User: What surface of Pseudomonas aeruginosa signal peptidase I does this nanobody cover?

Target: RRFPPQRAVSPPPPPRGGDLVVFRFPPQRSIAYVKRIAGIPGDRVRIDGGRLYVNERPVTEPYLAQQALRQPDSLRMAQRTVPAGHYFMLGDNRDNSNDSRYWGYVPRADLVGRVFAVWYAEDTRRIGSVR

Starting binder: EVQLVESGGGLVQAGGSLGLSCSASGLIFSLTTMGWYRQAPGKQREFVARIAIDGFTDYADTVKGRFTISRDNAKNTVYLQMNSLKPEDTAVYYCSSLDLSFRRYWGQGTLVTVSS

Modelled complex:
Amino acid sequence: RRFPPQRAVSPPPPPRGGDLVVFRFPPQRSIAYVKRIAGIPGDRVRIDGGRLYVNERPVTEPYLAQQALRQPDSLRMAQRTVPAGHYFMLGDNRDNSNDSRYWGYVPRADLVGRVFAVWYAEDTRRIGSVR
Amino acid sequence: EVQLVESGGGLVQAGGSLGLSCSASGLIFSLTTMGWYRQAPGKQREFVARIAIDGFTDYADTVKGRFTISRDNAKNTVYLQMNSLKPEDTAVYYCSSLDLSFRRYWGQGTLVTVSS
Repeated sequence: RRFPPQRAVSPPPPPRGGDLVVFRFPPQRSIAYVKRIAGIPGDRVRIDGGRLYVNERPVTEPYLAQQALRQPDSLRMAQRTVPAGHYFMLGDNRDNSNDSRYWGYVPRADLVGRVFAVWYAEDTRRIGSVR
Repeated sequence: EVQLVESGGGLVQAGGSLGLSCSASGLIFSLTTMGWYRQAPGKQREFVARIAIDGFTDYADTVKGRFTISRDNAKNTVYLQMNSLKPEDTAVYYCSSLDLSFRRYWGQGTLVTVSS
């Protein structure tokens, strides 16, 4: 299942931390990814003890479930400051996600749109958790 | 075929410095996250340093402030400058690459011995 081209998708609402978004993969823009925004422009983002911190405040991440986070990259990431006009993306499967920890920031122009939980058919309990 | 070849290992006295390099081939280097890991005898391989595709660097707490990772995309080479070396830094040092498909490759390793 591939998301539509940028011109076919309505402009997304202003992106926020915690949003699940479709974006063009900056190293290869013909590919679209779905990841969660961990940092917006100007945010300071770090991981310590497997916990995400934004501007030194811990972020509650219920979508991680009780994963036994084992990879060093899931447990710790030194602080990164998100540049103006850019976003820092993290996958919900933290030990197995090719995300901003490895390839950096996503420009605003490459964000395609928000993902609404209602159209993910694989989770029969999907209604309500994204709103 | 991905090949990673480390060099620069050797014997150095405590407090000294040593520079490692790793030449990569068979990959698109500018689209590859590079890193260094090490393994002391009888221990598990541990993370030392990583340099992301966008140039961001991160370090294990045990080496932060003493080691510096850098990369030269024109030469397909990643470097590890090790300063203020301690006997605890004695290990085989491995170059690692992580491609866009999240597959990790390893070099053969280079031995660093730090004497008291």

Expert: It covers a patch around target Tyr102, which binder Thr33, Arg50, Ala52, Ile53, Leu98 and Phe102 all contact. Nearby, target Asp73, Arg76 and Arg80 form salt bridges with binder Arg50, Asp58 and Asp54, respectively. Binder Phe56 lies along target residues 78 to 80, while CDR3 reaches target Phe25 and the loop from Asn96 to Asn98.

Numbering is sequential along each chain, with no antibody scheme. All structures and changes in binding here come from computation, not measurement.

User: Does Asp54→Tyr reduce how well the binder holds onto the target?

Expert: Yes, the predicted hold is greatly reduced. In CDR2, Asp54 pairs with target Arg80 and rests against Trp103 and Gly104. Tyrosine instead meets target Pro26 and Pro27, the binder shifts, and its Ile53 loses a backbone hydrogen bond to target Tyr102. The charge pair probably helps anchor the loop. The starting design remains the template, meaning the best so far.

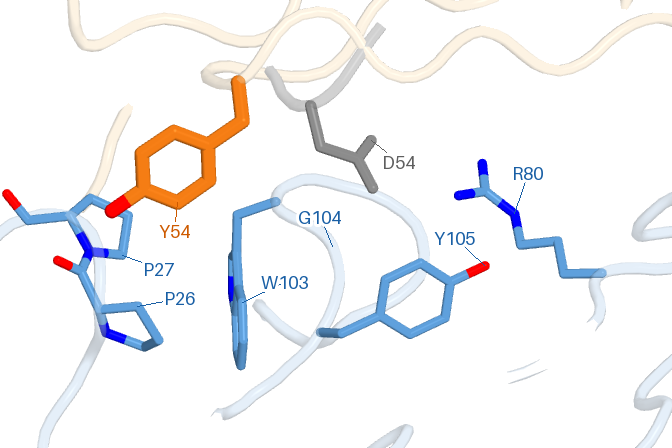
Asp54→Tyr is shown with the old side chain gray, the new one orange, and target residues including Pro26, Pro27 and Arg80 blue. These views use one predicted model apiece and draw its polar contacts as dashes; some don't hold up in repeat predictions, and the text doesn't count them.

User: Does Leu31→Met + Ile53→Leu + Leu100→Asn improve complementarity at the interface?

Expert: Yes, predicted binding improves. In CDR1, Met31 settles against target Pro27, which leucine only grazes. Binder Leu53 also reaches that proline while retaining the contacts with target Tyr102 and Trp103. In CDR3, Asn100 meets target Phe25 and Asn98 as leucine does. Better nonpolar coverage of the proline may explain the gain, though no edit is isolated. This mutant becomes the template.

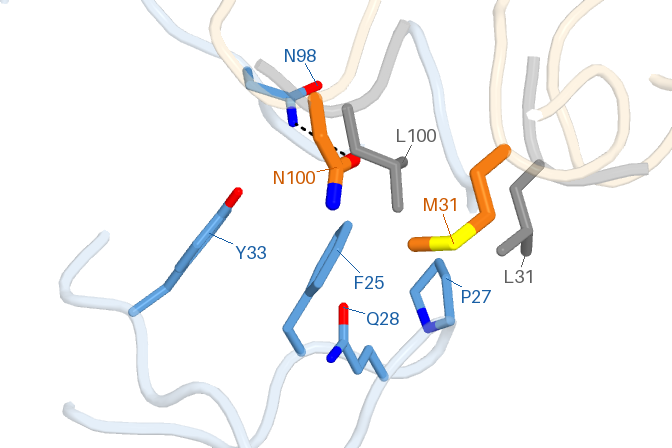
Leu100→Asn and Leu31→Met appear with target Phe25, Pro27 and Asn98.

User: Would you keep or drop Asp54→Tyr + Phe56→Trp + Asp58→Gln?

Expert: Drop it; modelled binding suffers badly. Removing both CDR2 aspartates removes their salt bridges to target Arg80 and Arg76. In the shifted pose, binder Tyr54 meets target Pro27 and Trp103, Trp56 leaves target Ala78 and Arg80 for Trp103 and Gly104, and Gln58 leans on target Arg80. The new contacts apparently cannot replace the old.

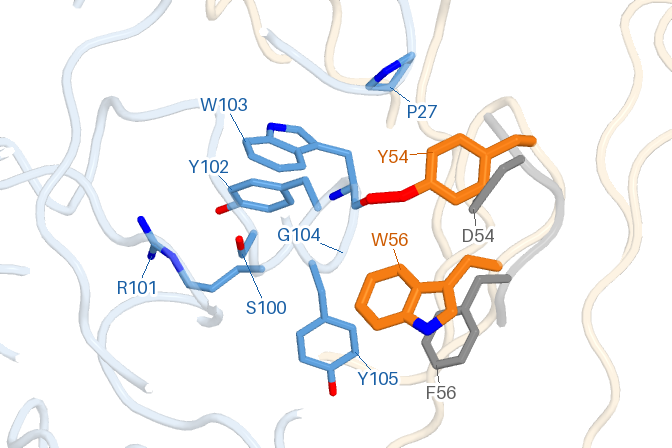
Phe56→Trp and Asp54→Tyr appear near target Pro27, Trp103 and Gly104, with the old binder laid onto the new pose.

User: Does Thr33→Val loosen the binder's hold?

Expert: No, the computed hold becomes firmer. This CDR1 threonine touches target Tyr102 and hydrogen bonds to its backbone. Valine, similar in shape, keeps the packing without that bond, and binder Tyr59 gains a backbone hydrogen bond to target Arg76. A methyl may suit the aromatic neighbor better than a hydroxyl, which must shed water to bind. Val33 joins the template.

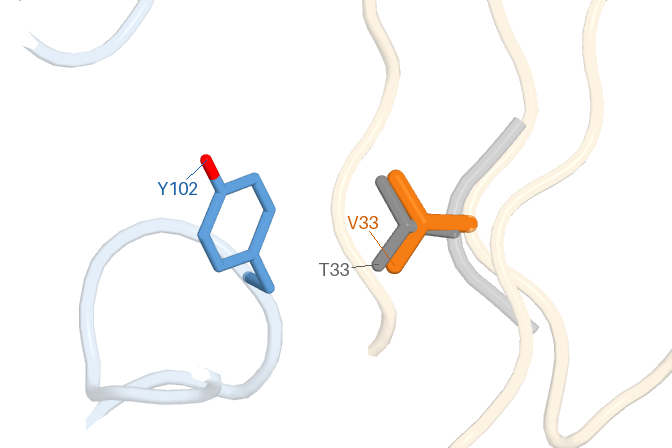
Thr33→Val is shown beside target Tyr102.

User: Does Val33→Ser + Asp54→Leu + Asp58→Leu make the surfaces fit better?

Expert: No, predicted binding worsens sharply. In the template, these positions meet target Tyr102, Arg80 and Arg76, respectively. Serine offers less nonpolar surface, and leucines cannot form salt bridges. Those are plausible costs, but the mutant cannot be placed reliably on the target, so its contacts are unknown.

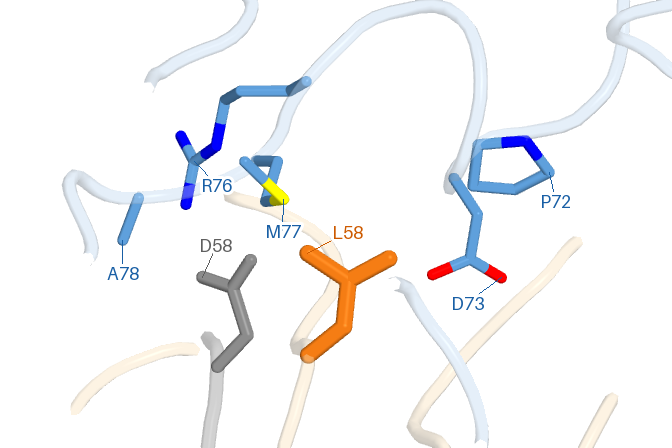
Asp58→Leu appears with target Asp73, Arg76 and Ala78.

User: Is Met31→Ile + Arg50→Tyr + Asn100→Ser one to keep or drop?

Expert: Drop it; binding is expected to suffer greatly. Binder Ile31 loses touch with target Pro27, and Ser100 with target Phe25. In CDR2, Tyr50 hydrogen bonds to the backbone of target Arg101, but gives up arginine's salt bridge to target Asp73 and its packing against Tyr102. Any of these losses could contribute.

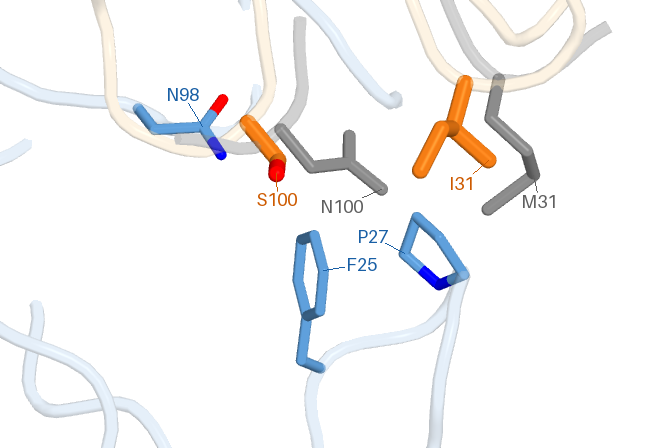
Asn100→Ser and Met31→Ile are drawn with target Phe25, Pro27 and Asn98.

User: Does Ser101→Asp weaken the hold on the target?

Expert: No, the predicted hold is essentially unaffected. Neither side chain at this CDR3 position makes lasting contact with the target, so the added charge seems to have little to act on. The template keeps serine.

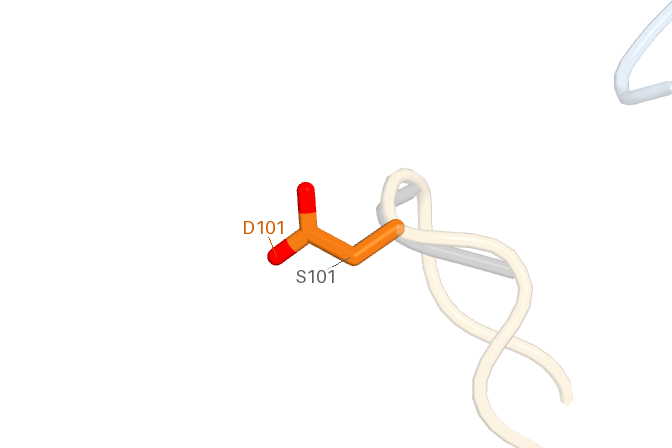
Ser101→Asp is shown with no target residue close enough to draw.

User: Does Phe102→Tyr improve complementarity with the target?

Expert: No, computed binding becomes much worse. This CDR3 phenylalanine spans target Asn96, Ser97, Asn98 and Tyr102. The replacement keeps the three loop contacts but loses the target's tyrosine. The added hydroxyl may prevent the ring from sitting where it can reach both surfaces.

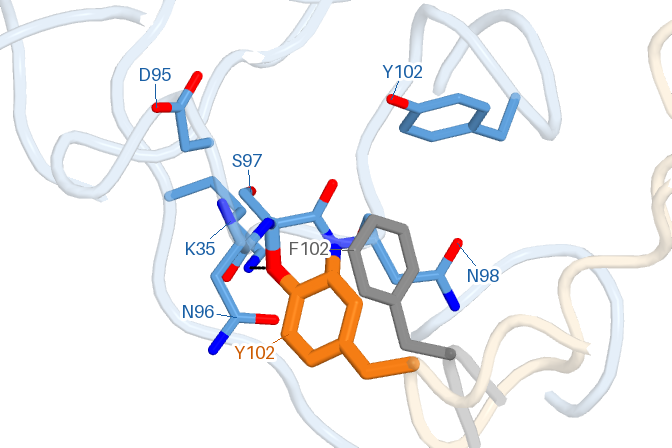
Binder Phe102→Tyr appears with target Asn96, Ser97, Asn98 and Tyr102.

User: Would you keep Ala52→Pro + Asp54→Gln + Phe102→Met or drop it?

Expert: Drop it; predicted binding falls steeply. Binder Pro52 still touches target Tyr102, but Gln54 trades the bridge to target Arg80 for contact with Pro27, and Met102 retains only target Asn96. The binder moves, bringing its Arg50 near target Arg80, where like charges may repel. The blame cannot be assigned to one edit.

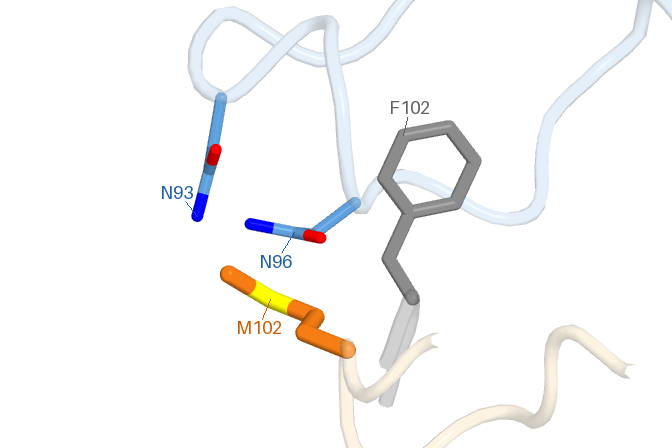
Phe102→Met appears near target Asn93 and Asn96, with the old binder superimposed on the new pose.

User: Does Asp54→Asn + Phe56→Met + Phe102→Pro reduce the binder's grip?

Expert: Yes, the modelled grip is far weaker. Asn54 resembles aspartate but lacks its charge, and the bridge to target Arg80 disappears. Met56 moves from target Ala78 and Arg80 to Trp103 and Gly104, while Pro102 loses target Asn98 and Tyr102. The pose again shifts, placing binder Arg50 near target Arg80, perhaps because several anchors go together.

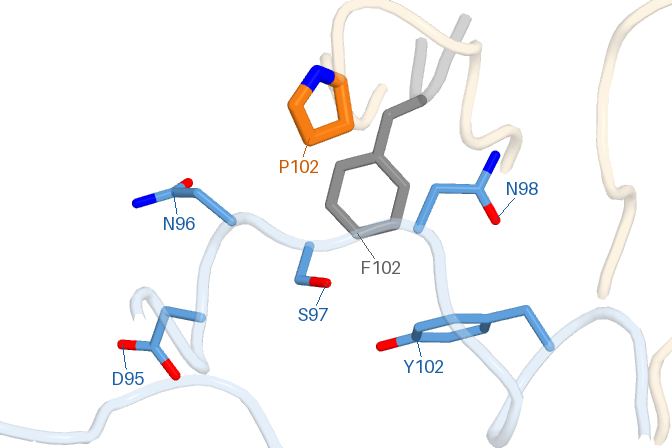
Phe102→Pro is drawn with target Asn96, Ser97, Asn98 and Tyr102.

User: Does Ala52→Met give a better fit at the interface?

Expert: No, predicted binding worsens. Both side chains touch target Tyr102 from CDR2, but with methionine, binder Arg50 loses that tyrosine, Phe47 loses target Pro72, and Asp58 loses its hydrogen bond to target Ala78. The extra bulk probably disturbs the surrounding fit.

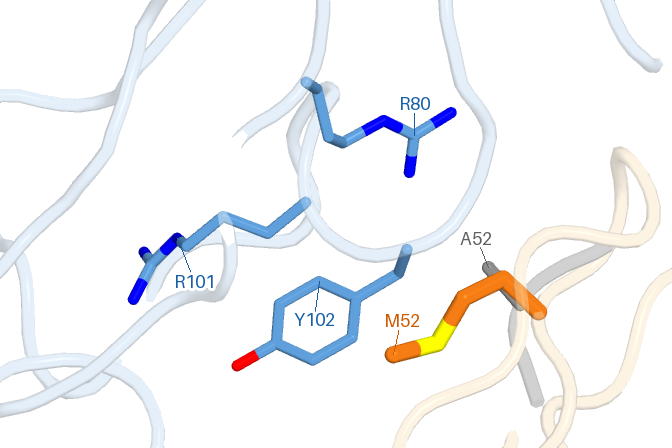
Ala52→Met appears with target Arg80, Arg101 and Tyr102.

User: Should the Thr57→Leu mutant be kept or dropped?

Expert: Keep it; computed binding improves. Neither residue at this CDR2 position steadily touches the target. In the binder's framework, Tyr37 gains a hydrogen bond to target Asp73, and Phe47 moves from target Pro72 to Arg76. That arginine loses its bridge to binder Asp61 but also its closeness to the like charge of binder Lys64. The effect seems indirect, and the contacts do not show how leucine causes it. Leu57 enters the template.

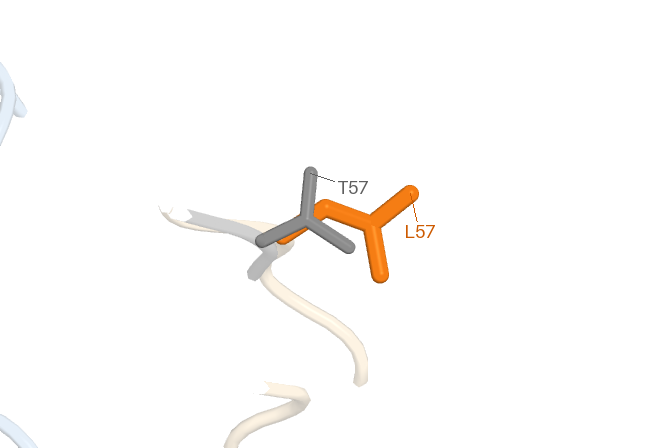
Thr57→Leu is shown without target residues, since none lies close enough.

User: Does Phe56→Lys reduce how well the binder holds on?

Expert: Yes, the predicted hold is greatly reduced. The phenylalanine ring lies against target Ala78 and Arg80, whereas lysine puts a positive charge beside that arginine. The binder shifts, and its Ala52 and Leu53 lose, respectively, packing and a backbone hydrogen bond with target Tyr102. Lost ring contact and repulsion probably both matter.

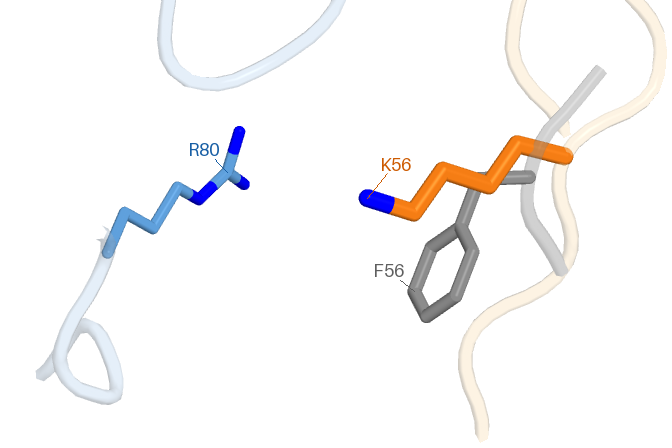
Phe56→Lys appears beside target Arg80, with the old binder overlaid on the new pose.

User: Does Leu98→Ile improve the match between the surfaces?

Expert: No, modelled binding is about unchanged. Both isomers rest against target Tyr102, suggesting that this CDR3 position accepts either branching pattern. Leucine stays in the template.

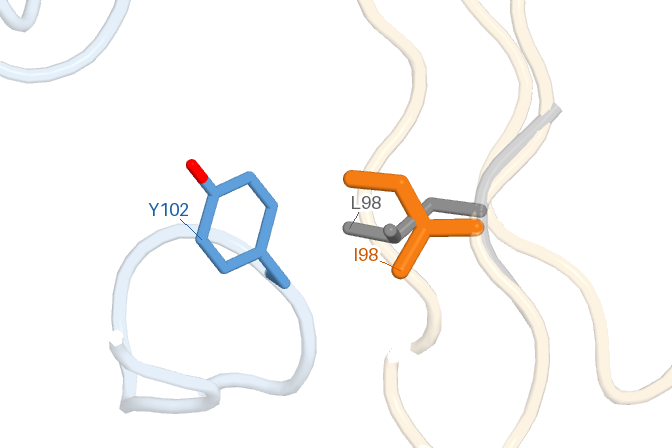
Leu98→Ile is shown next to target Tyr102.

User: Would you keep or drop Leu53→Ile + Asp58→Asn + Asn100→Ile?

Expert: Drop it; predicted binding suffers. Binder Ile53 loses target Pro27, although Ile100 now reaches it. Asn58 preserves the hydrogen bond to target Ala78 but not the salt bridge to Arg76. Binder Asp61 pairs with that arginine instead, while Phe47 and Tyr59 let go of it. The gains apparently fall short of the losses.

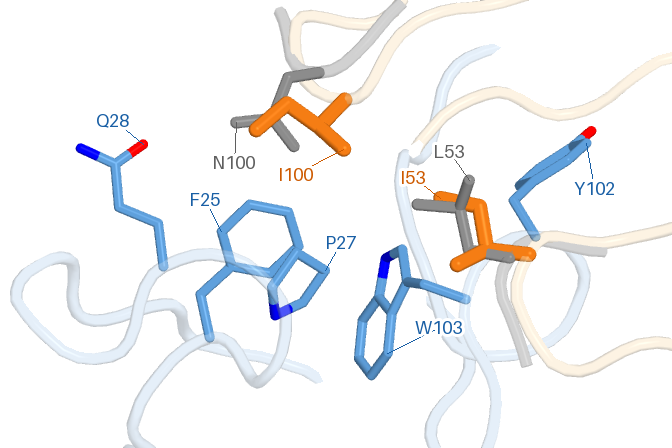
Asn100→Ile and Leu53→Ile appear with target Phe25, Pro27, Tyr102 and Trp103.

User: Does Leu53→Ile + Asn100→Leu + Phe102→Asn weaken the hold?

Expert: Yes, the computed hold is much weaker. Binder Ile53 again loses target Pro27, while Leu100 keeps target Phe25 and adds a backbone hydrogen bond to Asn98. The small, polar Asn102 reaches only target Asn96 and Ser97. Since the other two edits restore starting residues, the missing ring is a likely cause, though it is not isolated here.

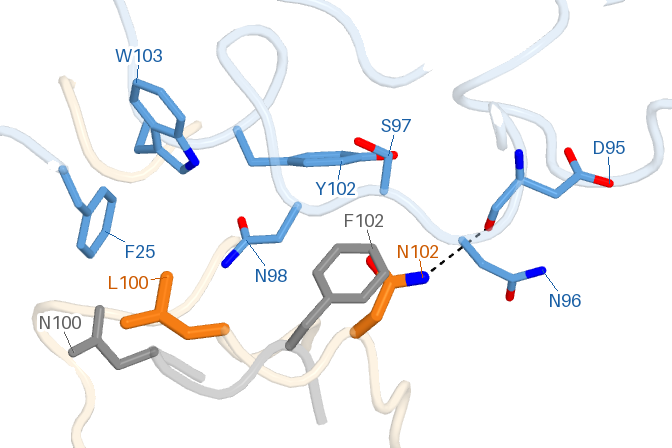
Phe102→Asn and Asn100→Leu are drawn with target Phe25, Asn96, Ser97, Asn98 and Tyr102.

User: Which design is best overall?

Expert: It is the template carrying Leu31→Met + Thr33→Val + Ile53→Leu + Thr57→Leu + Leu100→Asn. It is predicted to bind far better than the start, with a confidently modelled interface.

Its sequence is: EVQLVESGGGLVQAGGSLGLSCSASGLIFSMTVMGWYRQAPGKQREFVARIALDGFLDYADTVKGRFTISRDNAKNTVYLQMNSLKPEDTAVYYCSSLDNSFRRYWGQGTLVTVSS

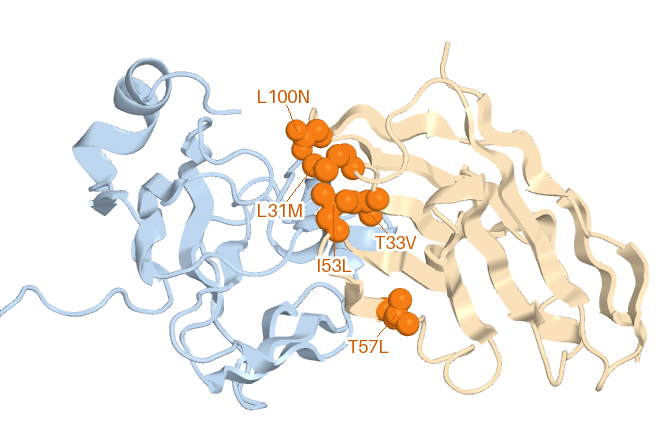
The whole final complex shows the target pale blue, the binder pale orange, and side chains that differ from the start as orange spheres.

User: What does this target want from a binder?

Expert: The predictions favor snug, mostly nonpolar packing around target Tyr102: valine at binder position 33, a small alanine at 52, leucine or isoleucine at 98, and phenylalanine at 102. They also favor matched charges, with binder Arg50, Asp54 and Asp58 facing target Asp73, Arg80 and Arg76, though among these only Asp54 is edited alone. Binder Phe56 supplies a ring against target Ala78 and Arg80. Binder Met31, Leu53 and Asn100 are favored as a group near target Phe25 and Pro27, and Leu57 seems to help indirectly.

The predictions argue against neutralizing the binder's two interface aspartates in CDR2, putting a positive charge at 56, adding bulk at 52, or replacing Phe102, even with tyrosine.